The binder covered the edge of the target's last β-strand, the loop leading into it, and an adjoining patch formed by a helix and the N-terminus. The target was a universal stress protein containing a UspA domain, from Alteromonadales.

Target sequence: MSLKHILMPVDLAFNELVEREVSMALKLLDDDGVIDILFVDDTASHRRMAITAVSDRLTEKHSATELAVQAMFDAIIPKWNRGRCIIRHGAVSDEVVAQAKKSNADAIVMASAKPKFRSYLLGSNAAKIVRHAHCSVFVVR

Starting design, an 88-residue minibinder: MPRNRAFIEILDDPNDPEPMRVRVSLDPIALDGVIVEPSDGVEGGEGVTIDDILEEVIEKLESIDYSRYIPAQEFAEVLIALLRRLKS

Backbone model:
């Protein structure tokens, strides 16, 4: 049995973790399989505070984010394994679970930083994804 | 309907003060929350590699009695194959 389709949520702030995520995903992936990357932009939860004052800044931030996510995708995923580069807005765990189901992903491969004050627990997003995903979840720490 | 899925946590960062860790949690609905991890003290042992830890987890998965839920045996064989792909 092989994994044909892996969804890999990414965080642009964790370059070392991304390399470990990709290494794991590629080892698990069938030779002709694809990896989708997913960045979830949760700044929508702060949109209310910025609505009236900073429309142009939000537009510039979205464009920079899109370019950064695309550059990461092109840099870290081999061309022959590239699926889609996906950006969503909303709560991280909800969007990851929904996208995995929508894409019919065979597995999620993700990173989870250990919370500083809860060293024996997963980060809250990883725990929610594990609980609600339709497929197996591999967590790199 | 039971889901044939697992949660696999792998900690293998030489710069992290936490010991190397592999933990497999089988779907609680399908296998009532069976957790497979190395024997006490194997994680973080001197000279122990992530491959050694993965092999012990694989051996434990192979030793589980799946007669209570036959579809779990087929899933476990798939999971074992995937874990073997993670070994160097």
């Amino acid at each position: 049995m092989s994994l044909k389709h892996i969804l890999m949520p990414v965080d642009l702030a964790f370059n070392e973790l991304v390399e470990r995520e990709v290494s794991m995903a590629l080892k698990l992936l069938d030779d002709d399989g694809v990896i989708d990357i997913l960045f979830v932009d949760d700044t929508a939860s702060h949109r209310r505070m910025a609505i009236t004052a900073v429309s142009d800044r939000l537009t510039e931030k979205h464009s920079a984010t899109e370019l950064a996510v695309q550059a990461m995708f092109d840099a870290i995923i081999p061309k022959w394994n590239r699926g889609r580069c996906i950006i969503r807005h909303g709560a991280v765990s909800d969007e990851v679970v929904a996208q995995a189901k929508k894409s019919n992903a065979d597995a999620i491969v993700m990173a989870s930083a250990k919370p500083k004050f809860r060293s024996y627990l997963l980060g809250s997003n990883a725990a929610k994804i594990v609980r609600h995903a339709h497929c197996s979840v591999f967590v790199v720490r | 309907m039971p889901r044939n899925r697992a949660f696999i946590e792998i900690l293998d960062d030489p710069n992290d003060p936490e010991p190397m860790r592999v933990r497999v949690s089988l779907d609680p609905i399908a296998l009532d929350g069976v957790i497979v991890e190395p024997s006490d003290g194997v994680e973080g042992g001197e000279g122990v590699t992530i491959d050694d830890i993965l092999e012990e987890v694989i051996e434990k998965l192979e030793s589980i009695d799946y007669s209570r839920y036959i579809p779990a045996q087929e899933f476990a064989e798939v999971l074992i194959a995937l874990l073997r792909r993670l070994k160097s």

The binder's first strand paired with target Val137 to Arg141, while its second helix lay against target Met1, Leu3, Lys27 and Leu28. All structures and binding effects here were computed, not measured, and may be mistaken.

## Mutant 1

Arg3 went to Phe, Arg5 to Asn, Asp13 to Glu and Val78 to Thr. In the binder's loops, Arg3 had grazed target His134, Asp13 had formed a salt bridge with target Arg20, and Arg5 had rested on target Cys135 while hydrogen-bonding to the backbone of Val130, Arg131 and Ala133. Helical Val78 had touched target Met1.

The predicted interface was far less stable than at the start, and no reliable binding mode emerged. Asn5 may have been too short to reach the target backbone, though no substitution was tested alone.

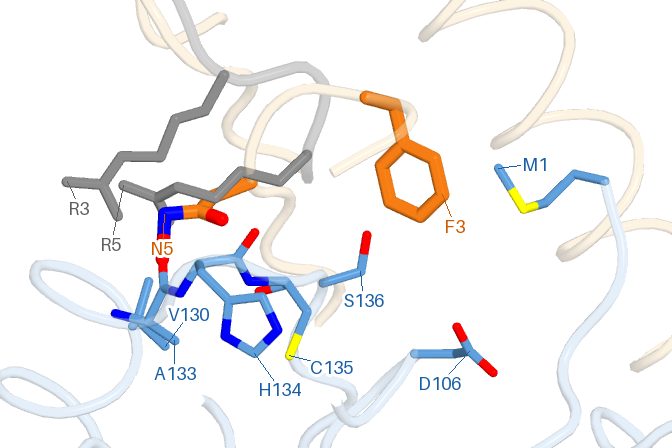
Arg5 to Asn and Arg3 to Phe near target Val130, Ala133 and His134, with old side chains gray, new ones orange and target residues blue. These views use one predicted model apiece and draw its polar contacts as dashes; the text counts only contacts that most of the models share.

## Mutant 2

Arg5, the link to the target's loop backbone, became Lys, and Ile10, on the first strand against target Met24, became Val. Taken as a pair, they appeared binding-neutral in the prediction and were not kept. Lys5 hydrogen-bonded only to target Ala133, while Val10 preserved the strand pairing and the Met24 contact. Both probably conserved enough of the original chemistry.

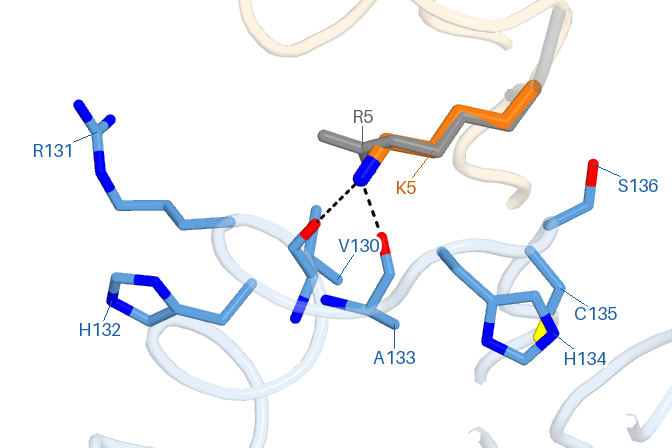
Arg5 to Lys beside target Val130 through Ser136.

## Mutant 3

The substitutions were Arg5 to Lys, Asp13 to Ala, Arg21 to Leu and Arg85 to Phe. Arg5 had held the target loop, Asp13 had paired with target Arg20, and second-strand Arg21 had sat near target Arg141. Helical Arg85 had hydrogen-bonded to the backbone of target Lys27 and Leu29.

The target was predicted to be bound far worse than by the working design, with no dependable placement. Since Lys5 had been tolerated, the lost polar contacts at 13 and 85 were likelier causes.

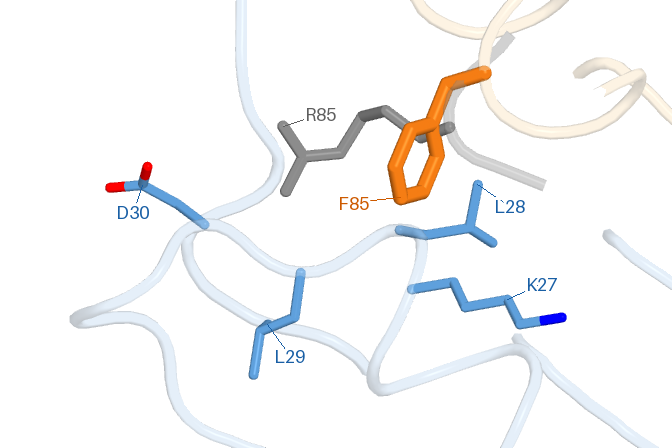
Arg85 to Phe, overlaid on the working design's pose, near target Lys27 through Asp30.

## Mutant 4

Ile8 became Trp on the first strand, with Phe75 to Tyr, Leu82 to Ser and Arg85 to Val on the second helix. On the target, Ile8 had touched Phe138, Phe75 had grazed Ser136, Leu82 had met Leu3 and Leu28, and Arg85 had held the backbone around Lys27.

With these introduced, predicted affinity fell sharply and the binder could not be placed with confidence. A bulky indole may have disrupted the strand pairing, and valine could not replace arginine's side-chain hydrogen bonds.

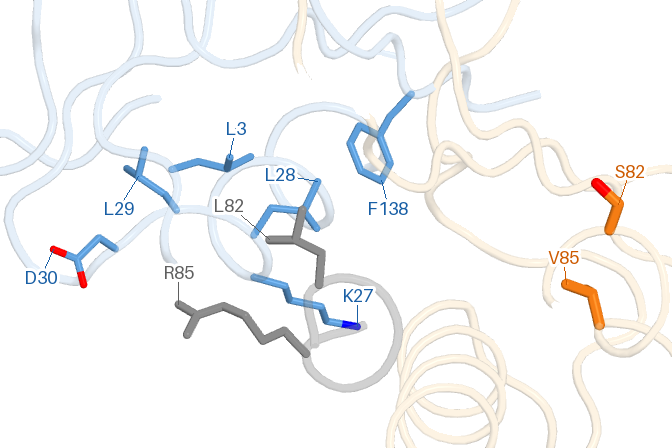
Arg85 to Val and Leu82 to Ser, overlaid on the working design's pose, near target Leu3, Lys27 and Leu28.

## Mutant 5

Leu11, on the first strand against target Arg141, became Gln, and Val78, against target Met1, became Asp. All told, this mutant was predicted to bind more strongly, and it became the working design.

Both contacts persisted, Gln11 added a hydrogen bond to target Arg20, and that arginine's salt bridge moved from binder Asp13 to Asp12. An amide plausibly suited this charged patch better than leucine, although Asp78 may have contributed.

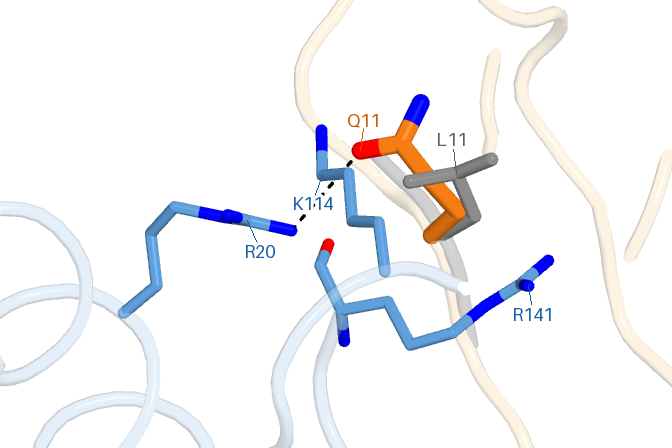
Leu11 to Gln among target Arg20, Lys114 and Arg141.

## Mutant 6

Ile8, lying on target Phe138, became Val, and Pro28, a loop residue without a lasting target contact, became Leu. In predicted binding, the mutant was on par with the working design, which was retained. Val8 kept the strand pairing and still reached Phe138, suggesting that a smaller β-branched residue sufficed.

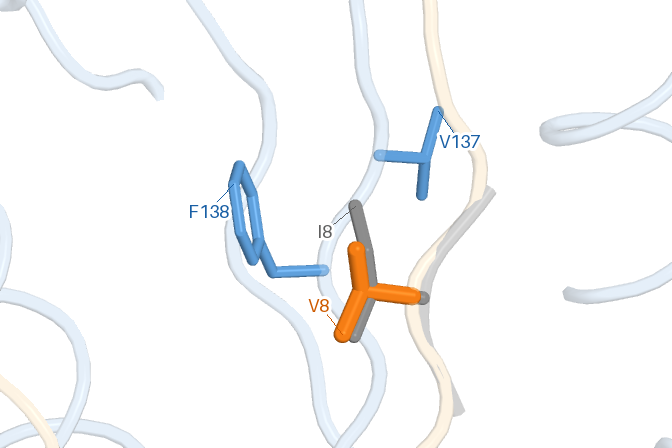
Ile8 to Val beside target Val137 and Phe138.

## Mutant 7

Arg23 to Leu and Ser25 to His changed second-strand residues that had no persistent contact with the target. The modelled interface was about as stable as before, and neither was adopted. The new side chains did not engage the target either, which probably explained the indifference.

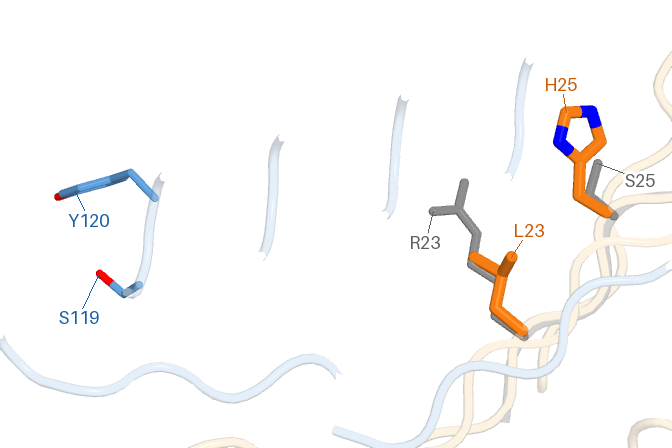
Arg23 to Leu and Ser25 to His, with target Ser119 and Tyr120.

## Mutant 8

Loop residue Glu18, by now without a steady partner, became Arg, and Arg21, which brushed target Tyr120, became Leu. Together they appeared neutral for predicted binding and were set aside. Leu21 settled against Tyr120, while Arg18 touched target Ser119 but approached the positive Lys114 and Arg141. Added packing and repulsion may have cancelled out.

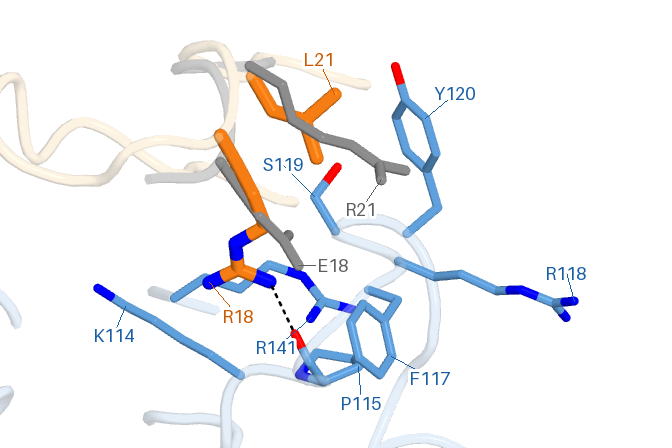
Glu18 to Arg and Arg21 to Leu near target Lys114, Ser119, Tyr120 and Arg141.

## Mutant 9

Arg3, which skimmed target Arg131 to His134, became Leu. Leu86, on the second helix against target Met24, Lys27 and Leu28, became His. The target was expected to be bound far worse than by the working design.

Leu3 made no lasting contact. His86 hydrogen-bonded to the backbone of target Lys27 and Leu28 but left Met24, and binder Arg85 lost its bond to Lys27. A polar ring was perhaps a poor cover for this largely hydrophobic patch, though the loss of Arg3 could also have mattered.

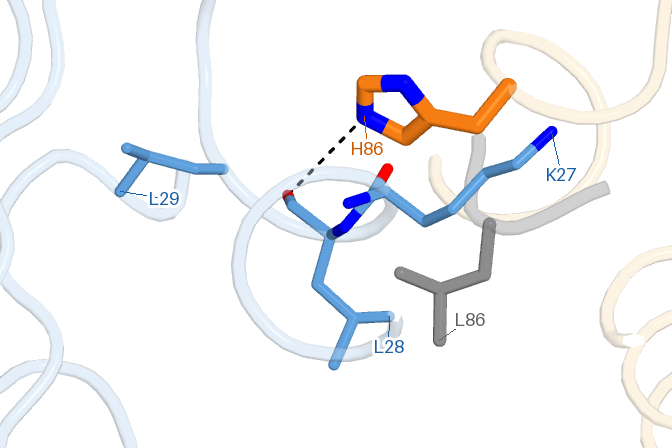
Leu86 to His near target Lys27, Leu28 and Leu29, with the old binder overlaid on the new pose.

## Mutant 10

Ala6 became Thr and Ile8 became Trp. Both had paired with the target strand, Ala6 also bonding to target Ser136 and Ile8 touching Phe138. Computed affinity fell steeply, leaving no trustworthy arrangement of the complex. Trp8 was shared with mutant 4, pointing to crowding at the strand edge without clearing Thr6.

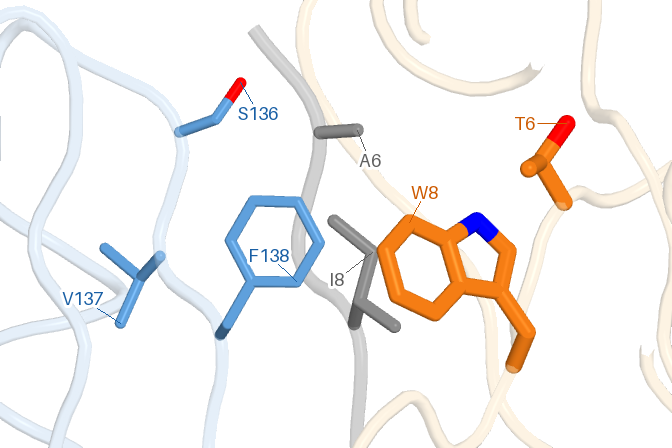
Ile8 to Trp and Ala6 to Thr, overlaid on the working design's pose, beside target Ser136 through Phe138.

## Mutant 11

Arg5, bonded to the target's loop backbone, became Phe, and loop residue Asp16, salt-bridged to target Lys114, became Glu. Overall, the mutant was predicted to bind more weakly.

Glu16 kept the salt bridge. Phe5 lay against target His134, Cys135 and Ser136 but made none of arginine's hydrogen bonds. That seemed the likelier cost, since carbonyls exposed at a helix end favor a positively charged donor.

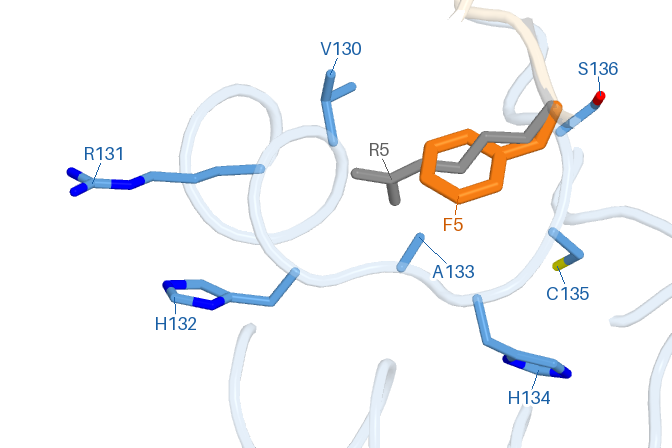
Arg5 to Phe beside target Val130 through Ser136.

## Mutant 12

Asp12 went to Glu, Asp16 to Leu, Glu43 to Ser and Leu82 to Ile. The two loop aspartates had paired with target Arg20 and Lys114, respectively. Glu43 had no steady partner, and Leu82 had touched target Met1, Leu3 and Leu28.

In modelled binding, the mutant was inferior to the working design. Ile82 additionally reached target Phe138, but both salt bridges vanished, and binder Arg85 traded backbone hydrogen bonds for a salt bridge with target Asp30. The polar losses probably outweighed the gains.

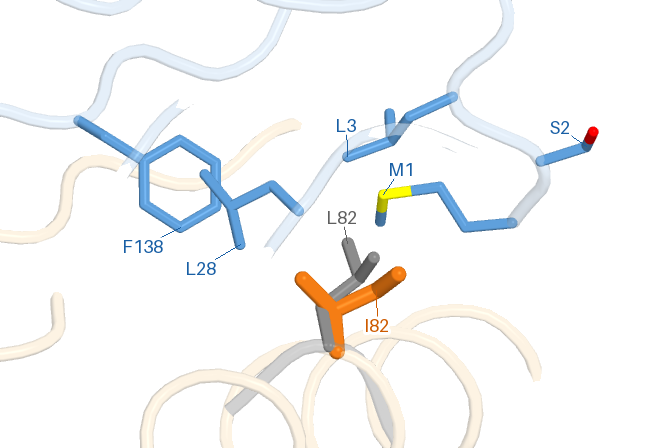
Leu82 to Ile among target Met1, Leu3, Leu28 and Phe138.

## Mutant 13

Arg5 to Lys and Ile8 to Val, facing the target's loop and Phe138 respectively, came with Ile53 to Leu and Glu77 to Ala, at helical positions off the interface. The predicted interface was more stable, and all four entered the working design.

Lys5 reproduced arginine's hydrogen bonds, Val8 matched isoleucine's contacts, and Leu53 and Ala77 had no steady partners. The contacts did not explain the gain.

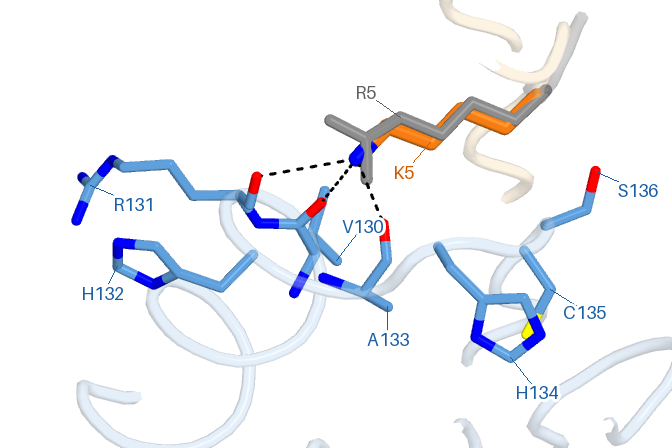
Arg5 to Lys near target Val130, Arg131, Ala133 and Cys135.

## Mutant 14

Pro71, in a loop off the interface, became Gly, and Leu82, against target Met1, Leu3 and Leu28, became Ser. Taken together, they appeared to favor binding in the prediction and were carried forward.

Ser82 only grazed the target, while binder Phe7 gained contact with target Val137. A more flexible loop and a smaller side chain may have let the strand seat better, but the contacts offered little explanation.

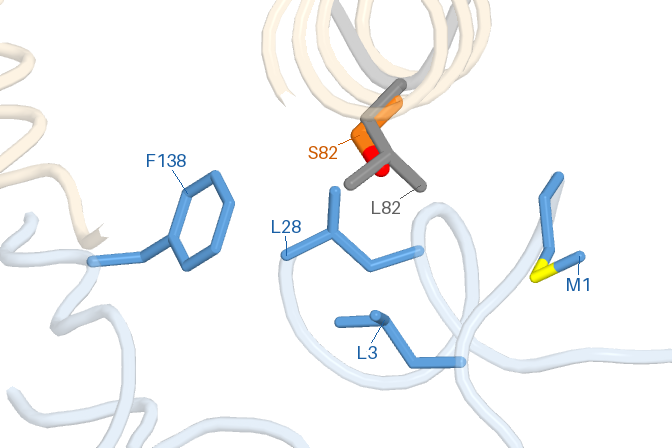
Leu82 to Ser among target Met1, Leu3, Leu28 and Phe138.

## Mutant 15

Lys5, bonded to the backbone of target Val130, Arg131 and Ala133, became Leu, and Asp78, on target Met1, became Tyr. The target was predicted to be bound worse than by the working design. Tyr78 added contact with target Leu3, but Leu5 merely brushed the loop. As with Phe5, the missing hydrogen-bond donor was the probable cause.

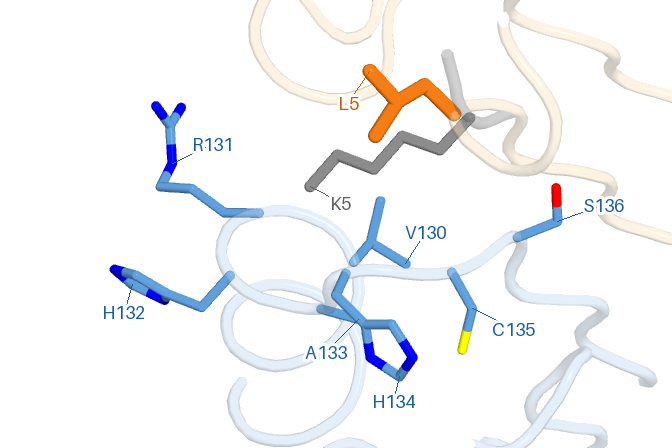
Lys5 to Leu beside target Val130 through Ser136.

## Mutant 16

Along and just past the first strand, Phe7 became Trp, Ile10 became Phe, Gln11 became Glu and Asp12 became Leu. On the target, Phe7 had covered Val130, Val137 and Val139, Ile10 had touched Met24, Gln11 had leaned on Arg141, and Asp12 had skimmed Arg20, Val140 and Arg141.

Predicted affinity fell a long way. Phe10 kept its contacts and Leu12 gained some with target Arg20 and Arg141, but Trp7 retained only Val130 and Glu11 nearly lost Arg141. A poorer fit over the valines plausibly contributed.

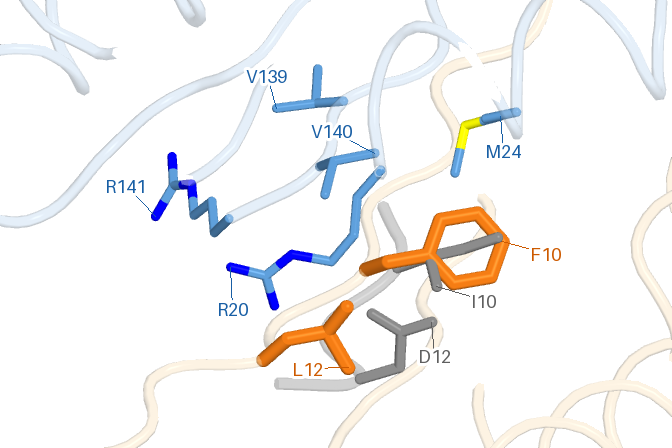
Ile10 to Phe and Asp12 to Leu near target Arg20, Met24 and Arg141.

## Mutant 17

Arg21, near the like-charged target Arg141, became Tyr, and Gly41, in a loop off the interface, became Asp. All told, the mutant was predicted to bind about the same and was not kept. Tyr21 removed the charge apposition and met target Tyr120, while Asp41 found no partner, so the repulsion was probably minor.

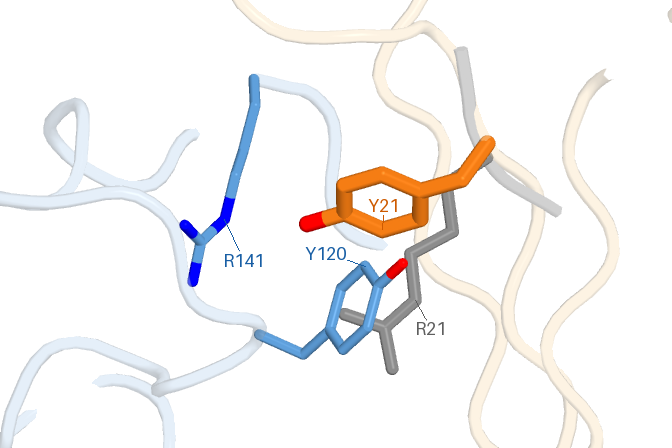
Arg21 to Tyr with target Tyr120 and Arg141.

## Mutant 18

Lys5 went to Gln, Phe7 to Ile, Ser82 to Phe and Arg85 to Tyr. On the target, Lys5 had held the loop backbone, Phe7 had covered the valines, Ser82 had grazed Leu3, Leu28 and Phe138, and Arg85 had touched Lys27 and bonded to Leu29.

In predicted binding, the mutant was far inferior to the working design, with no credible docked position. Removing cationic donors at both ends of the interface may have been responsible, though the individual effects could not be separated.

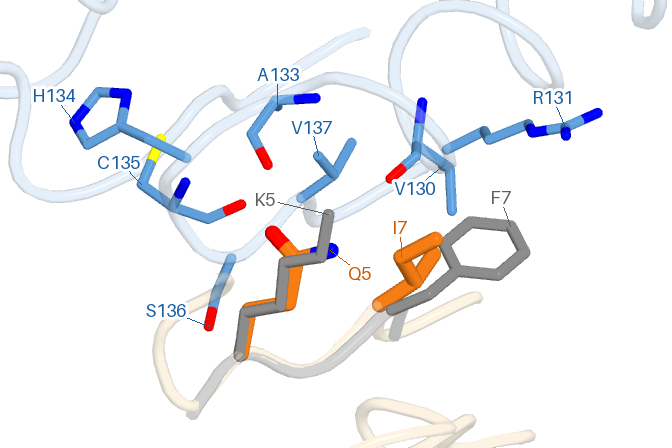
Lys5 to Gln and Phe7 to Ile, overlaid on the working design's pose, near target Val130, Ala133 and Val137.

## The resulting design

Mutant 14 was the best design, with far better predicted binding than the start. It carried Arg5 to Lys, Ile8 to Val, Leu11 to Gln, Ile53 to Leu, Pro71 to Gly, Glu77 to Ala, Val78 to Asp and Leu82 to Ser.

Final sequence: MPRNKAFVEIQDDPNDPEPMRVRVSLDPIALDGVIVEPSDGVEGGEGVTIDDLLEEVIEKLESIDYSRYIGAQEFAADLIASLRRLKS

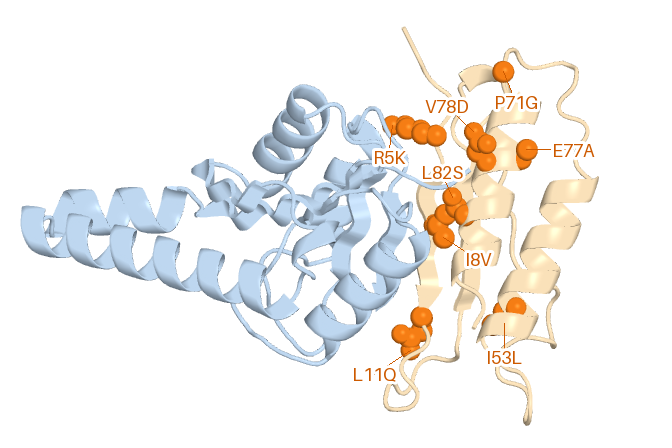
The final complex, with the target pale blue, the binder pale orange and side chains that differ from the start as orange spheres.

## What the target wanted

The predictions favored a binder strand, positions 6 to 10, paired with the target's exposed strand edge: Ala at 6, Phe at 7 over the target's valines, Val or Ile at 8 against Phe138, and Ile or Val at 10 against Met24. They also favored long cationic donors to the target backbone on either side, Lys or Arg at 5 and Arg at 85, with Leu86 covering the target helix. Gln11 and acidic loop residues suited the basic patch of target Arg20, Lys114 and Arg141.

Binder position 82 did not need a large hydrophobe, and second-strand substitutions brought no predicted gain. The predictions argued against Trp at 7 or 8, uncharged residues at 5 or 85, His at 86, and removing the loop's salt bridges, although each of these was seen only alongside other substitutions.